# Shaping a nanobody against a putative pterin-4-alpha-carbinolamine dehydratase

The target was a putative pterin-4-alpha-carbinolamine dehydratase. The binding site lay mostly near its N-terminus, where a loop leads into a helix.

Target sequence: METYDELTSQPFLLNLKGWSYNNKGIEKKFEFKNFTEAIAFIVQLGFIAEKLNHHPELFNVYNKVNIRLSTPDAGGLTYKDFDLAKAINELL

Starting nanobody: QLQLVESGGGLVQAGGSLRLSCTASGSVTTDGWFRQGPGKEREFVAVIRNSNGRTYYVDSVKGRFTISRDNAKNTLYLQMNSLKSEDTAVYYCAARGIGPEYETYWGKGTRVTVSS

In silico complex, binder last:
């Protein structure tokens, strides 16, 4: 499986608004109106992650959600990380 | 420590051409070009994966810019044709070295000014 590093991921990140490279992963922070909206987003995300068979690291406090995508088994970013990031952005 | 030295920047009229060069002090696995225009954040321009020669470009430069390497000289190039005023920026060379500590190294940059 082809892997991407900080430099080779840049073409993909250009088209992934709000996502940035950090330590072999890509990350994006979200802020919602309230907790209910944040949880609704997380539930929608869960269905997409299962459909794509690729799952994020999630962190939520009240209206804030931090998402990190990575492919540890591959030793770098893969197309799965970029595909999921794109699908997540499309939920908004 | 990997050292990167850029050259080839300058003042050029719109529609003109420039070739940027970046010489690395050691072996690299991936290298590329980024740029930072006045008042803007640094943006990706082009990258080449040394192992298979694959290249990637930002859409705004496709068909106008060509990234290449001369492995014998350990030198990365960016051929810039049909230059536009929007291409005015400081261009930075970036590279990843070989070894267990895969860090990205950056050059000091070379200025390109495209006048109308």
């Amino acid at each position: 499986m082809e892997t991407y590093d900080e430099l080779t991921s840049q073409p993909f990140l250009l088209n992934l608004k709000g996502w940035s490279y950090n330590n072999k992963g890509i990350e994006k922070k979200f802020e919602f109106k309230n907790f209910t909206e944040a949880i609704a987003f997380i539930v929608q995300l869960g269905f997409i992650a299962e459909k794509l068979n690729h799952h994020p690291e999630l962190f939520n406090v009240y209206n804030k959600v931090n998402i990190r995508l990575s492919t540890p088994d591959a030793g770098g970013l893969t197309y799965k990380d970029f595909d999921l990031a794109k699908a997540i952005n499309e939920l908004l | 420590q990997l050292q990167l030295v850029e050259s080839g920047g300058g003042l050029v009229q719109a529609g003109g051409s420039l070739r940027l060069s970046c010489t690395a002090s050691g072996s690299v696995t991936t290298d590329g070009w980024f740029r930072q225009g006045p008042g803007k954040e640094r943006e990706f321009v082009a990258v080449i994966r040394n192992s298979n020669g694959r290249t990637y470009y930002v859409d705004s430069v496709k068909g106008r810019f060509t990234i290449s390497r001369d492995n014998a000289k350990n030198t990365l190039y960016l051929q810039m044709n049909s230059l536009k005023s929007e291409d005015t920026a400081v261009y930075y060379c970036a590279a990843r070295g070989i070894g267990p500590e895969y860090e990205t190294y950056w050059g000091k940059g070379t200025r390109v000014t495209v006048s109308s």

All structures and binding changes here were computed, not measured in the lab. Numbering runs sequentially along each chain rather than by an antibody scheme.

In the starting model, the nanobody gathered Thr30, Phe34, Val47, Ala94 and Arg96 around target Leu7. Its Phe44 and Tyr56 met target Pro11, and Arg96 formed a salt bridge with target Asp5.

## 1. D31M

Binder Asp31 only grazed target Leu7. Relative to the starting design, D31M made the nanobody a far better predicted binder, and this variant became the parent sequence.

Met31 also just grazed Leu7, but the nanobody settled differently. Its Arg42 gained a salt bridge to target Glu6, Phe34 reached Glu6 and Val47 reached Pro11, while hydrogen bonds to target Thr3 and Asp5 were among the losses. Removing a negative charge near an acidic loop may have favored this arrangement.

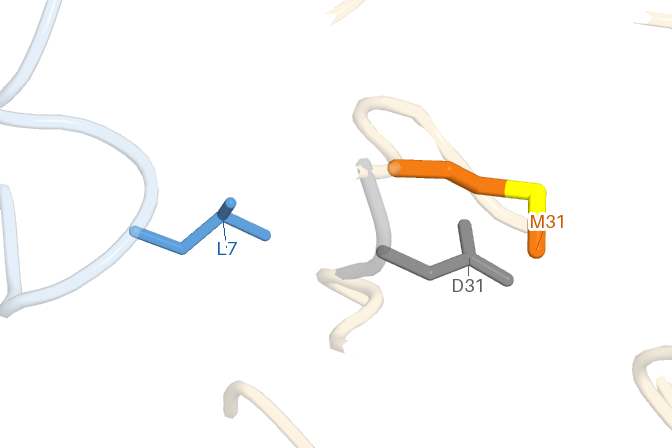
D31M beside target Leu7, with the old side chain in gray, the new one in orange and the target in blue. In every panel, a dashed line is a polar contact in that particular model; the text follows the consensus of the predictions, so the two can differ.

## 2. A94D and Y102N

Binder Ala94 rested against target Leu7, and Tyr102 brushed target Asp5. With A94D and Y102N, predicted recognition deteriorated sharply, so the parent sequence stayed.

The variant could not be placed reliably. A charge beside hydrophobic Leu7 was a plausible cause, though neither replacement was tried alone.

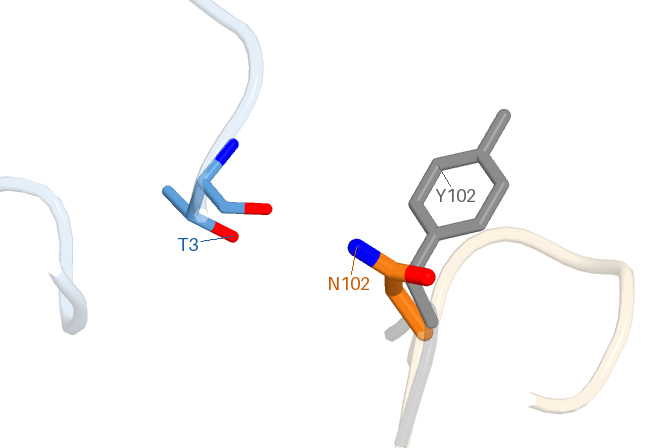
Y102N with target Thr3, overlaid on the earlier pose.

## 3. V47F

Binder Val47 touched target Leu7 and Pro11. Per the model, V47F probably left recognition intact, and it was not carried forward.

Phe47 kept both contacts and added target Thr8. There seemed to be room for a ring, but no clear benefit from it.

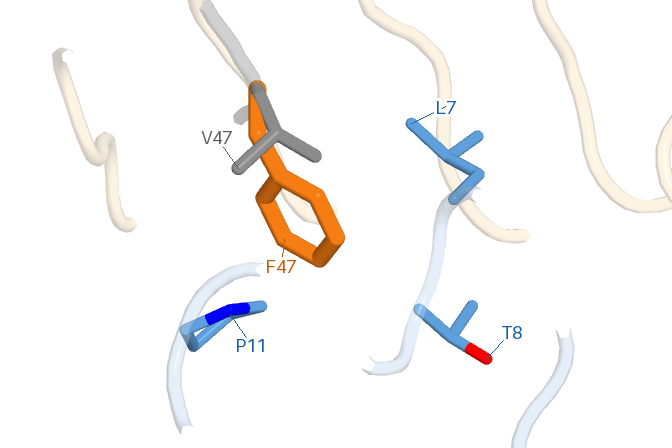
V47F with target Leu7, Thr8 and Pro11.

## 4. T30M and R49Y

Binder Thr30 lay against target Leu7 and Thr8, while Arg49 skimmed target Pro11 and Phe12. Together, T30M and R49Y strengthened predicted binding, and both joined the parent sequence.

Met30 extended its reach to Pro11, and Tyr49 settled against the same proline. More nonpolar contact with the helix may have outweighed the hydrogen bonds that binder Arg96 lost to target Thr3 and Thr8, but this variant could not apportion the credit.

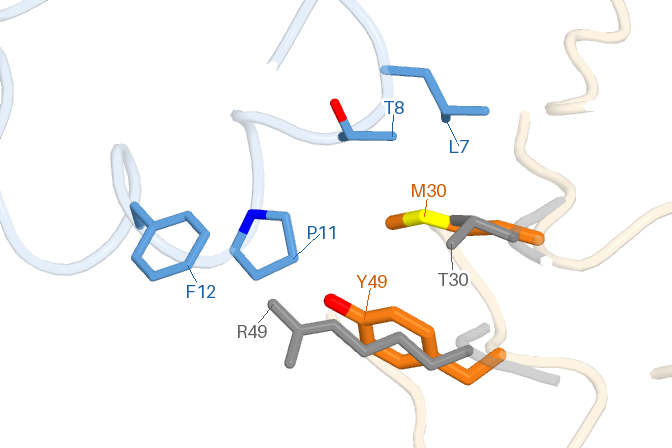
T30M and R49Y with target Leu7, Thr8, Pro11 and Phe12.

## 5. G32S and Y56K

Binder Gly32 had marginal contact with target Leu7, and Tyr56 covered target Pro11 and Leu14. Against the parent sequence, G32S with Y56K was predicted to be far weaker, and the pair was dropped.

No dependable binding arrangement emerged. Crowding at position 32, a charge replacing the ring at 56, or both could have been responsible.

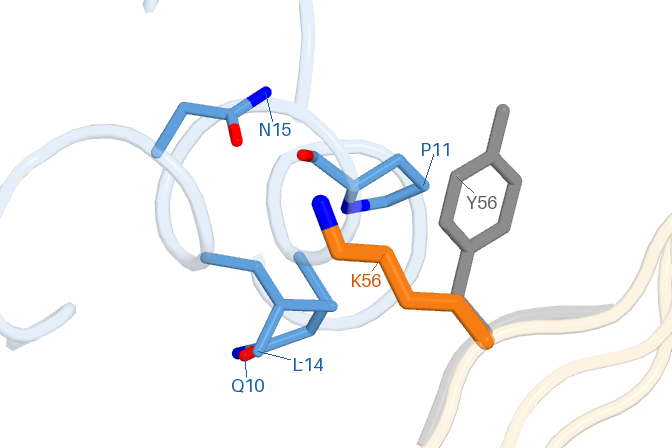
Y56K with target Gln10, Pro11, Leu14 and Asn15, overlaid on the earlier pose.

## 6. Y56N

Y56N changed only the binder tyrosine that covered target Pro11 and Leu14. It made the nanobody a far poorer predicted binder than the parent sequence, so Tyr56 stayed.

Asn56 still reached Leu14 but lost Pro11. Aromatic rings sit well against proline, and a small polar amide probably could not supply that surface.

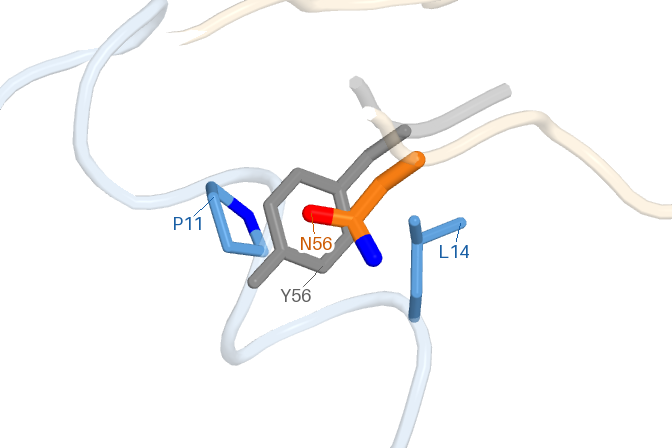
Y56N with target Pro11 and Leu14.

## 7. Y49L

Binder Tyr49 also leaned on target Pro11. With Y49L, modelled recognition deteriorated, and the tyrosine was retained.

Leu49 found no consistent partner on the target. Being hydrophobic was apparently not enough without the ring's reach and flat face.

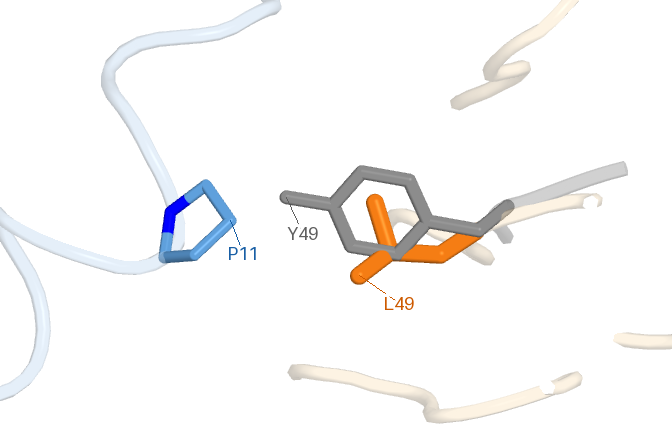
Y49L with target Pro11.

## 8. M30G and R96L

Binder Met30 touched target Leu7, Thr8 and Pro11, while Arg96 paired with target Asp5 and touched Thr8. Per the model, M30G with R96L probably impaired recognition severely, and neither was kept.

The nanobody's placement became uncertain. The pair removed both a packing side chain and a salt-bridging charge, and either loss could have mattered.

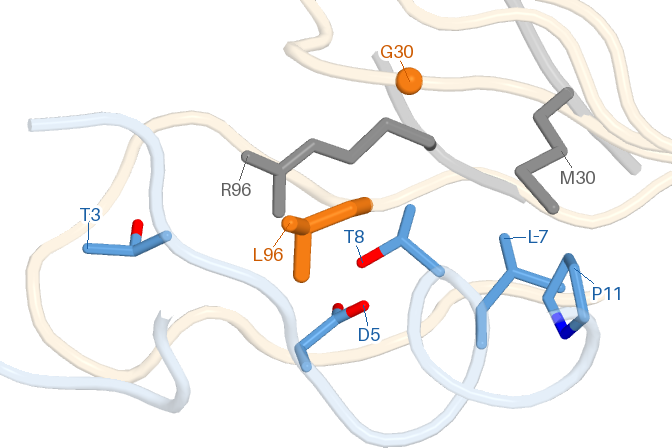
M30G and R96L with target Thr3, Asp5, Leu7, Thr8 and Pro11.

## 9. M30Q

M30Q put a polar side chain of similar length where binder Met30 met target Leu7, Thr8 and Pro11. It greatly weakened predicted binding and was set aside.

Gln30 lost Pro11 and only brushed the other two. Its amide probably suited this largely nonpolar patch poorly.

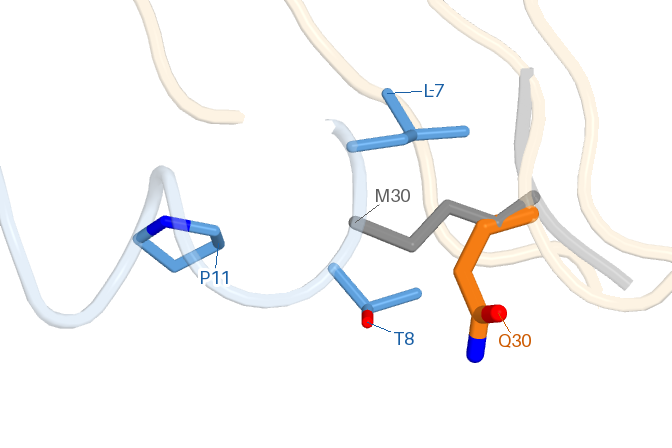
M30Q with target Leu7, Thr8 and Pro11.

## 10. M30V

M30V offered the same target patch a short, branched hydrophobic residue in place of methionine. Predicted binding was stronger than for the parent sequence, and Val30 was carried forward.

Valine held Leu7 and Thr8 but gave up Pro11. Meanwhile, binder Arg96 regained its hydrogen bond to the target backbone at Thr3, and Thr104 bonded to the backbone at Glu6 and Leu7. A compact nonpolar residue may have let these polar partners seat better.

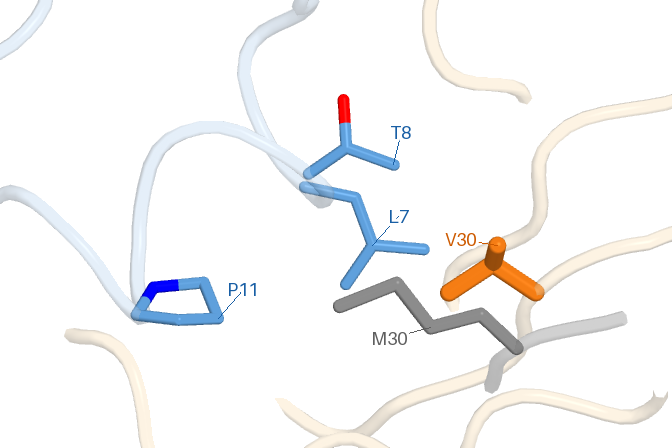
M30V with target Leu7, Thr8 and Pro11.

## 11. R96H

Binder Arg96 hydrogen-bonded to target Thr3, formed a salt bridge with Asp5 and touched Thr8. Relative to the parent sequence, R96H gave a poorer predicted binder and was not adopted.

His96 hydrogen-bonded to Asp5 and lay against Asp5, Leu7 and Thr8, but the salt bridge and the bonds to Thr3 were gone. Arginine's length and charge seemed worth more than the added packing.

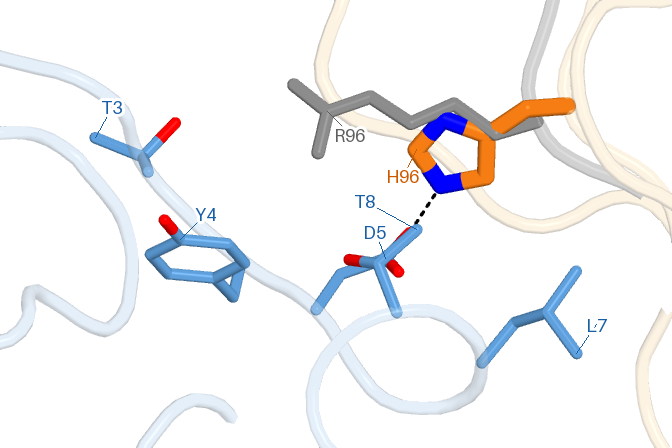
R96H with target Thr3, Tyr4, Asp5, Leu7 and Thr8.

## 12. T104R

Binder Thr104 touched target Leu7 and hydrogen-bonded to Asp5 and the backbone of Glu6 and Leu7. With T104R, computed recognition deteriorated steeply, so threonine remained.

Arg104 merely rested against Asp5. Although a positive charge might seem suited to an acidic loop, the long side chain probably could not reproduce threonine's close-range hydrogen bonds.

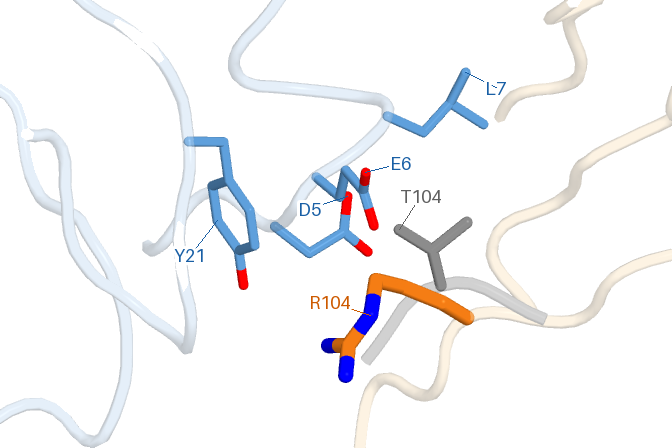
T104R with target Asp5, Glu6, Leu7 and Tyr21.

## 13. A94P and E103F

Binder Ala94 contacted target Leu7, while Glu103 lay at the fringe of target Asp5 and Lys24. According to the model, A94P with E103F probably impaired recognition greatly, and the parent sequence stood.

There was no trustworthy complex to inspect. Proline may have disturbed the framework strand at 94, but its effect could not be separated from that of E103F.

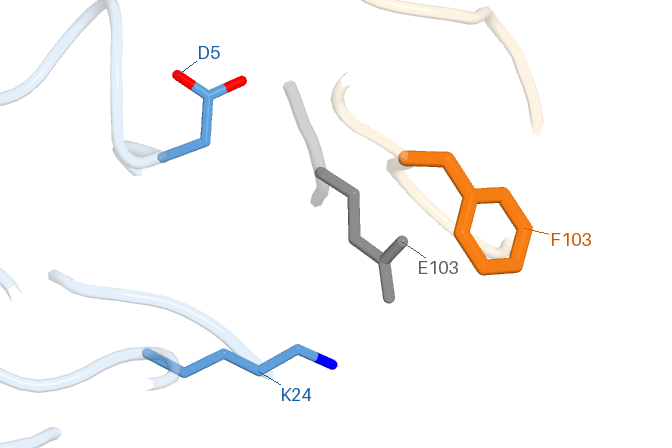
E103F with target Asp5 and Lys24, overlaid on the earlier pose.

## 14. M31D and E103Y

Binder Met31 made only glancing contact with target Leu7, as Glu103 did with target Asp5 and Lys24. M31D with E103Y severely weakened predicted binding, and both were discarded.

The model found no convincing placement. Restoring Asp31 undid an earlier favorable replacement, which could explain the decline, although Tyr103 may have contributed.

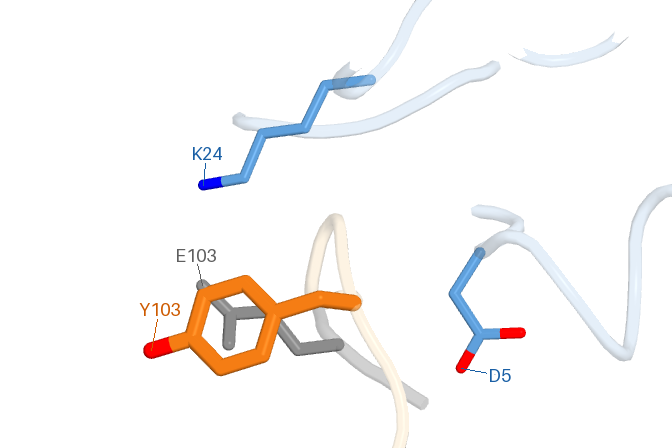
E103Y with target Asp5 and Lys24, overlaid on the earlier pose.

## 15. G99T

Binder Gly99 had no regular contact with the target. G99T and the parent sequence were roughly equivalent in predicted binding, and glycine stayed.

Thr99 did not engage the target either, which probably explained the tolerance. Binder Thr104 gained a backbone hydrogen bond to target Asp5 without evident benefit.

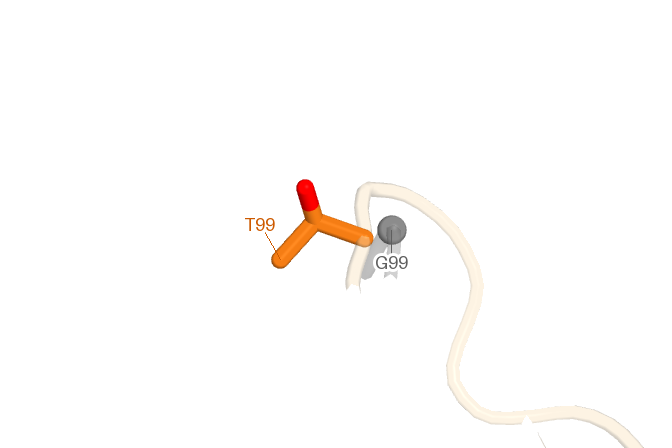
G99T, with no target residue near enough to draw.

## 16. G32I

Binder Gly32 sat just within reach of target Leu7. G32I made the nanobody a far poorer predicted binder than the parent sequence and was not kept.

Without a reliable complex, contacts could not explain the result. The position may lack room for a side chain or depend on glycine's backbone freedom, either of which would also fit the variant containing G32S.

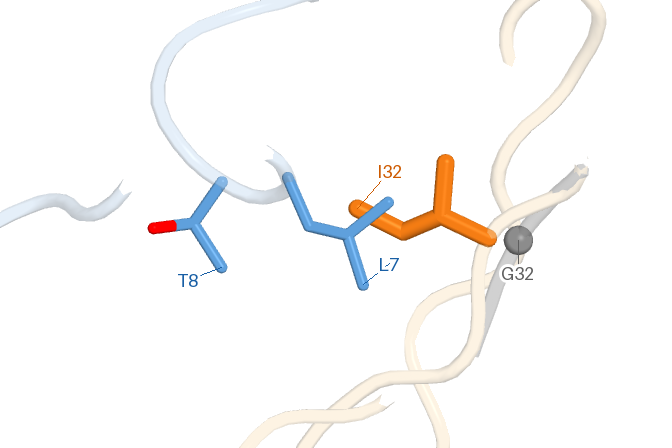
G32I with target Leu7 and Thr8, overlaid on the earlier pose.

## What this target wants from a binder

The best design was variant 10, which carried T30V, D31M and R49Y relative to the start. It was predicted to bind far better than the starting nanobody, with a confidently modelled interface.

Final sequence: QLQLVESGGGLVQAGGSLRLSCTASGSVTVMGWFRQGPGKEREFVAVIYNSNGRTYYVDSVKGRFTISRDNAKNTLYLQMNSLKSEDTAVYYCAARGIGPEYETYWGKGTRVTVSS

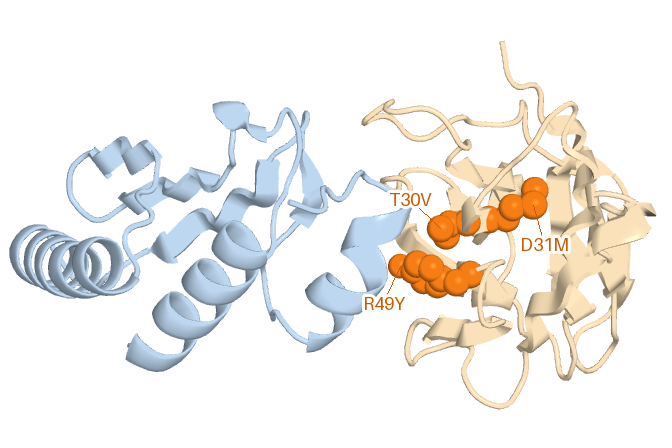
The final complex, with the target in pale blue, the binder in pale orange and the side chains that differ from the start as orange spheres.

On the target's helix, the predictions favored nonpolar cover. Binder Val30, Phe34, Val47 and Ala94 surrounded target Leu7, with compact valine preferred at 30 and phenylalanine tolerated at 47. Tyrosines at binder positions 49 and 56 lay against target Pro11, and both outperformed their nonaromatic replacements.

On the target's acidic loop, the predictions favored well-fitted polar partners: a long, positive Arg96 for target Thr3 and Asp5, and a small, hydrogen-bonding Thr104 for Asp5 and the neighboring backbone. Binder Arg42 paired with target Glu6 but was never varied.

The predictions argued against aspartate at binder position 31, where methionine fared far better, and against glutamine at 30, bulk at 32 and arginine at 104. Aspartate or proline at 94 and aromatic rings at 103 also looked risky, though they were tested only alongside other replacements.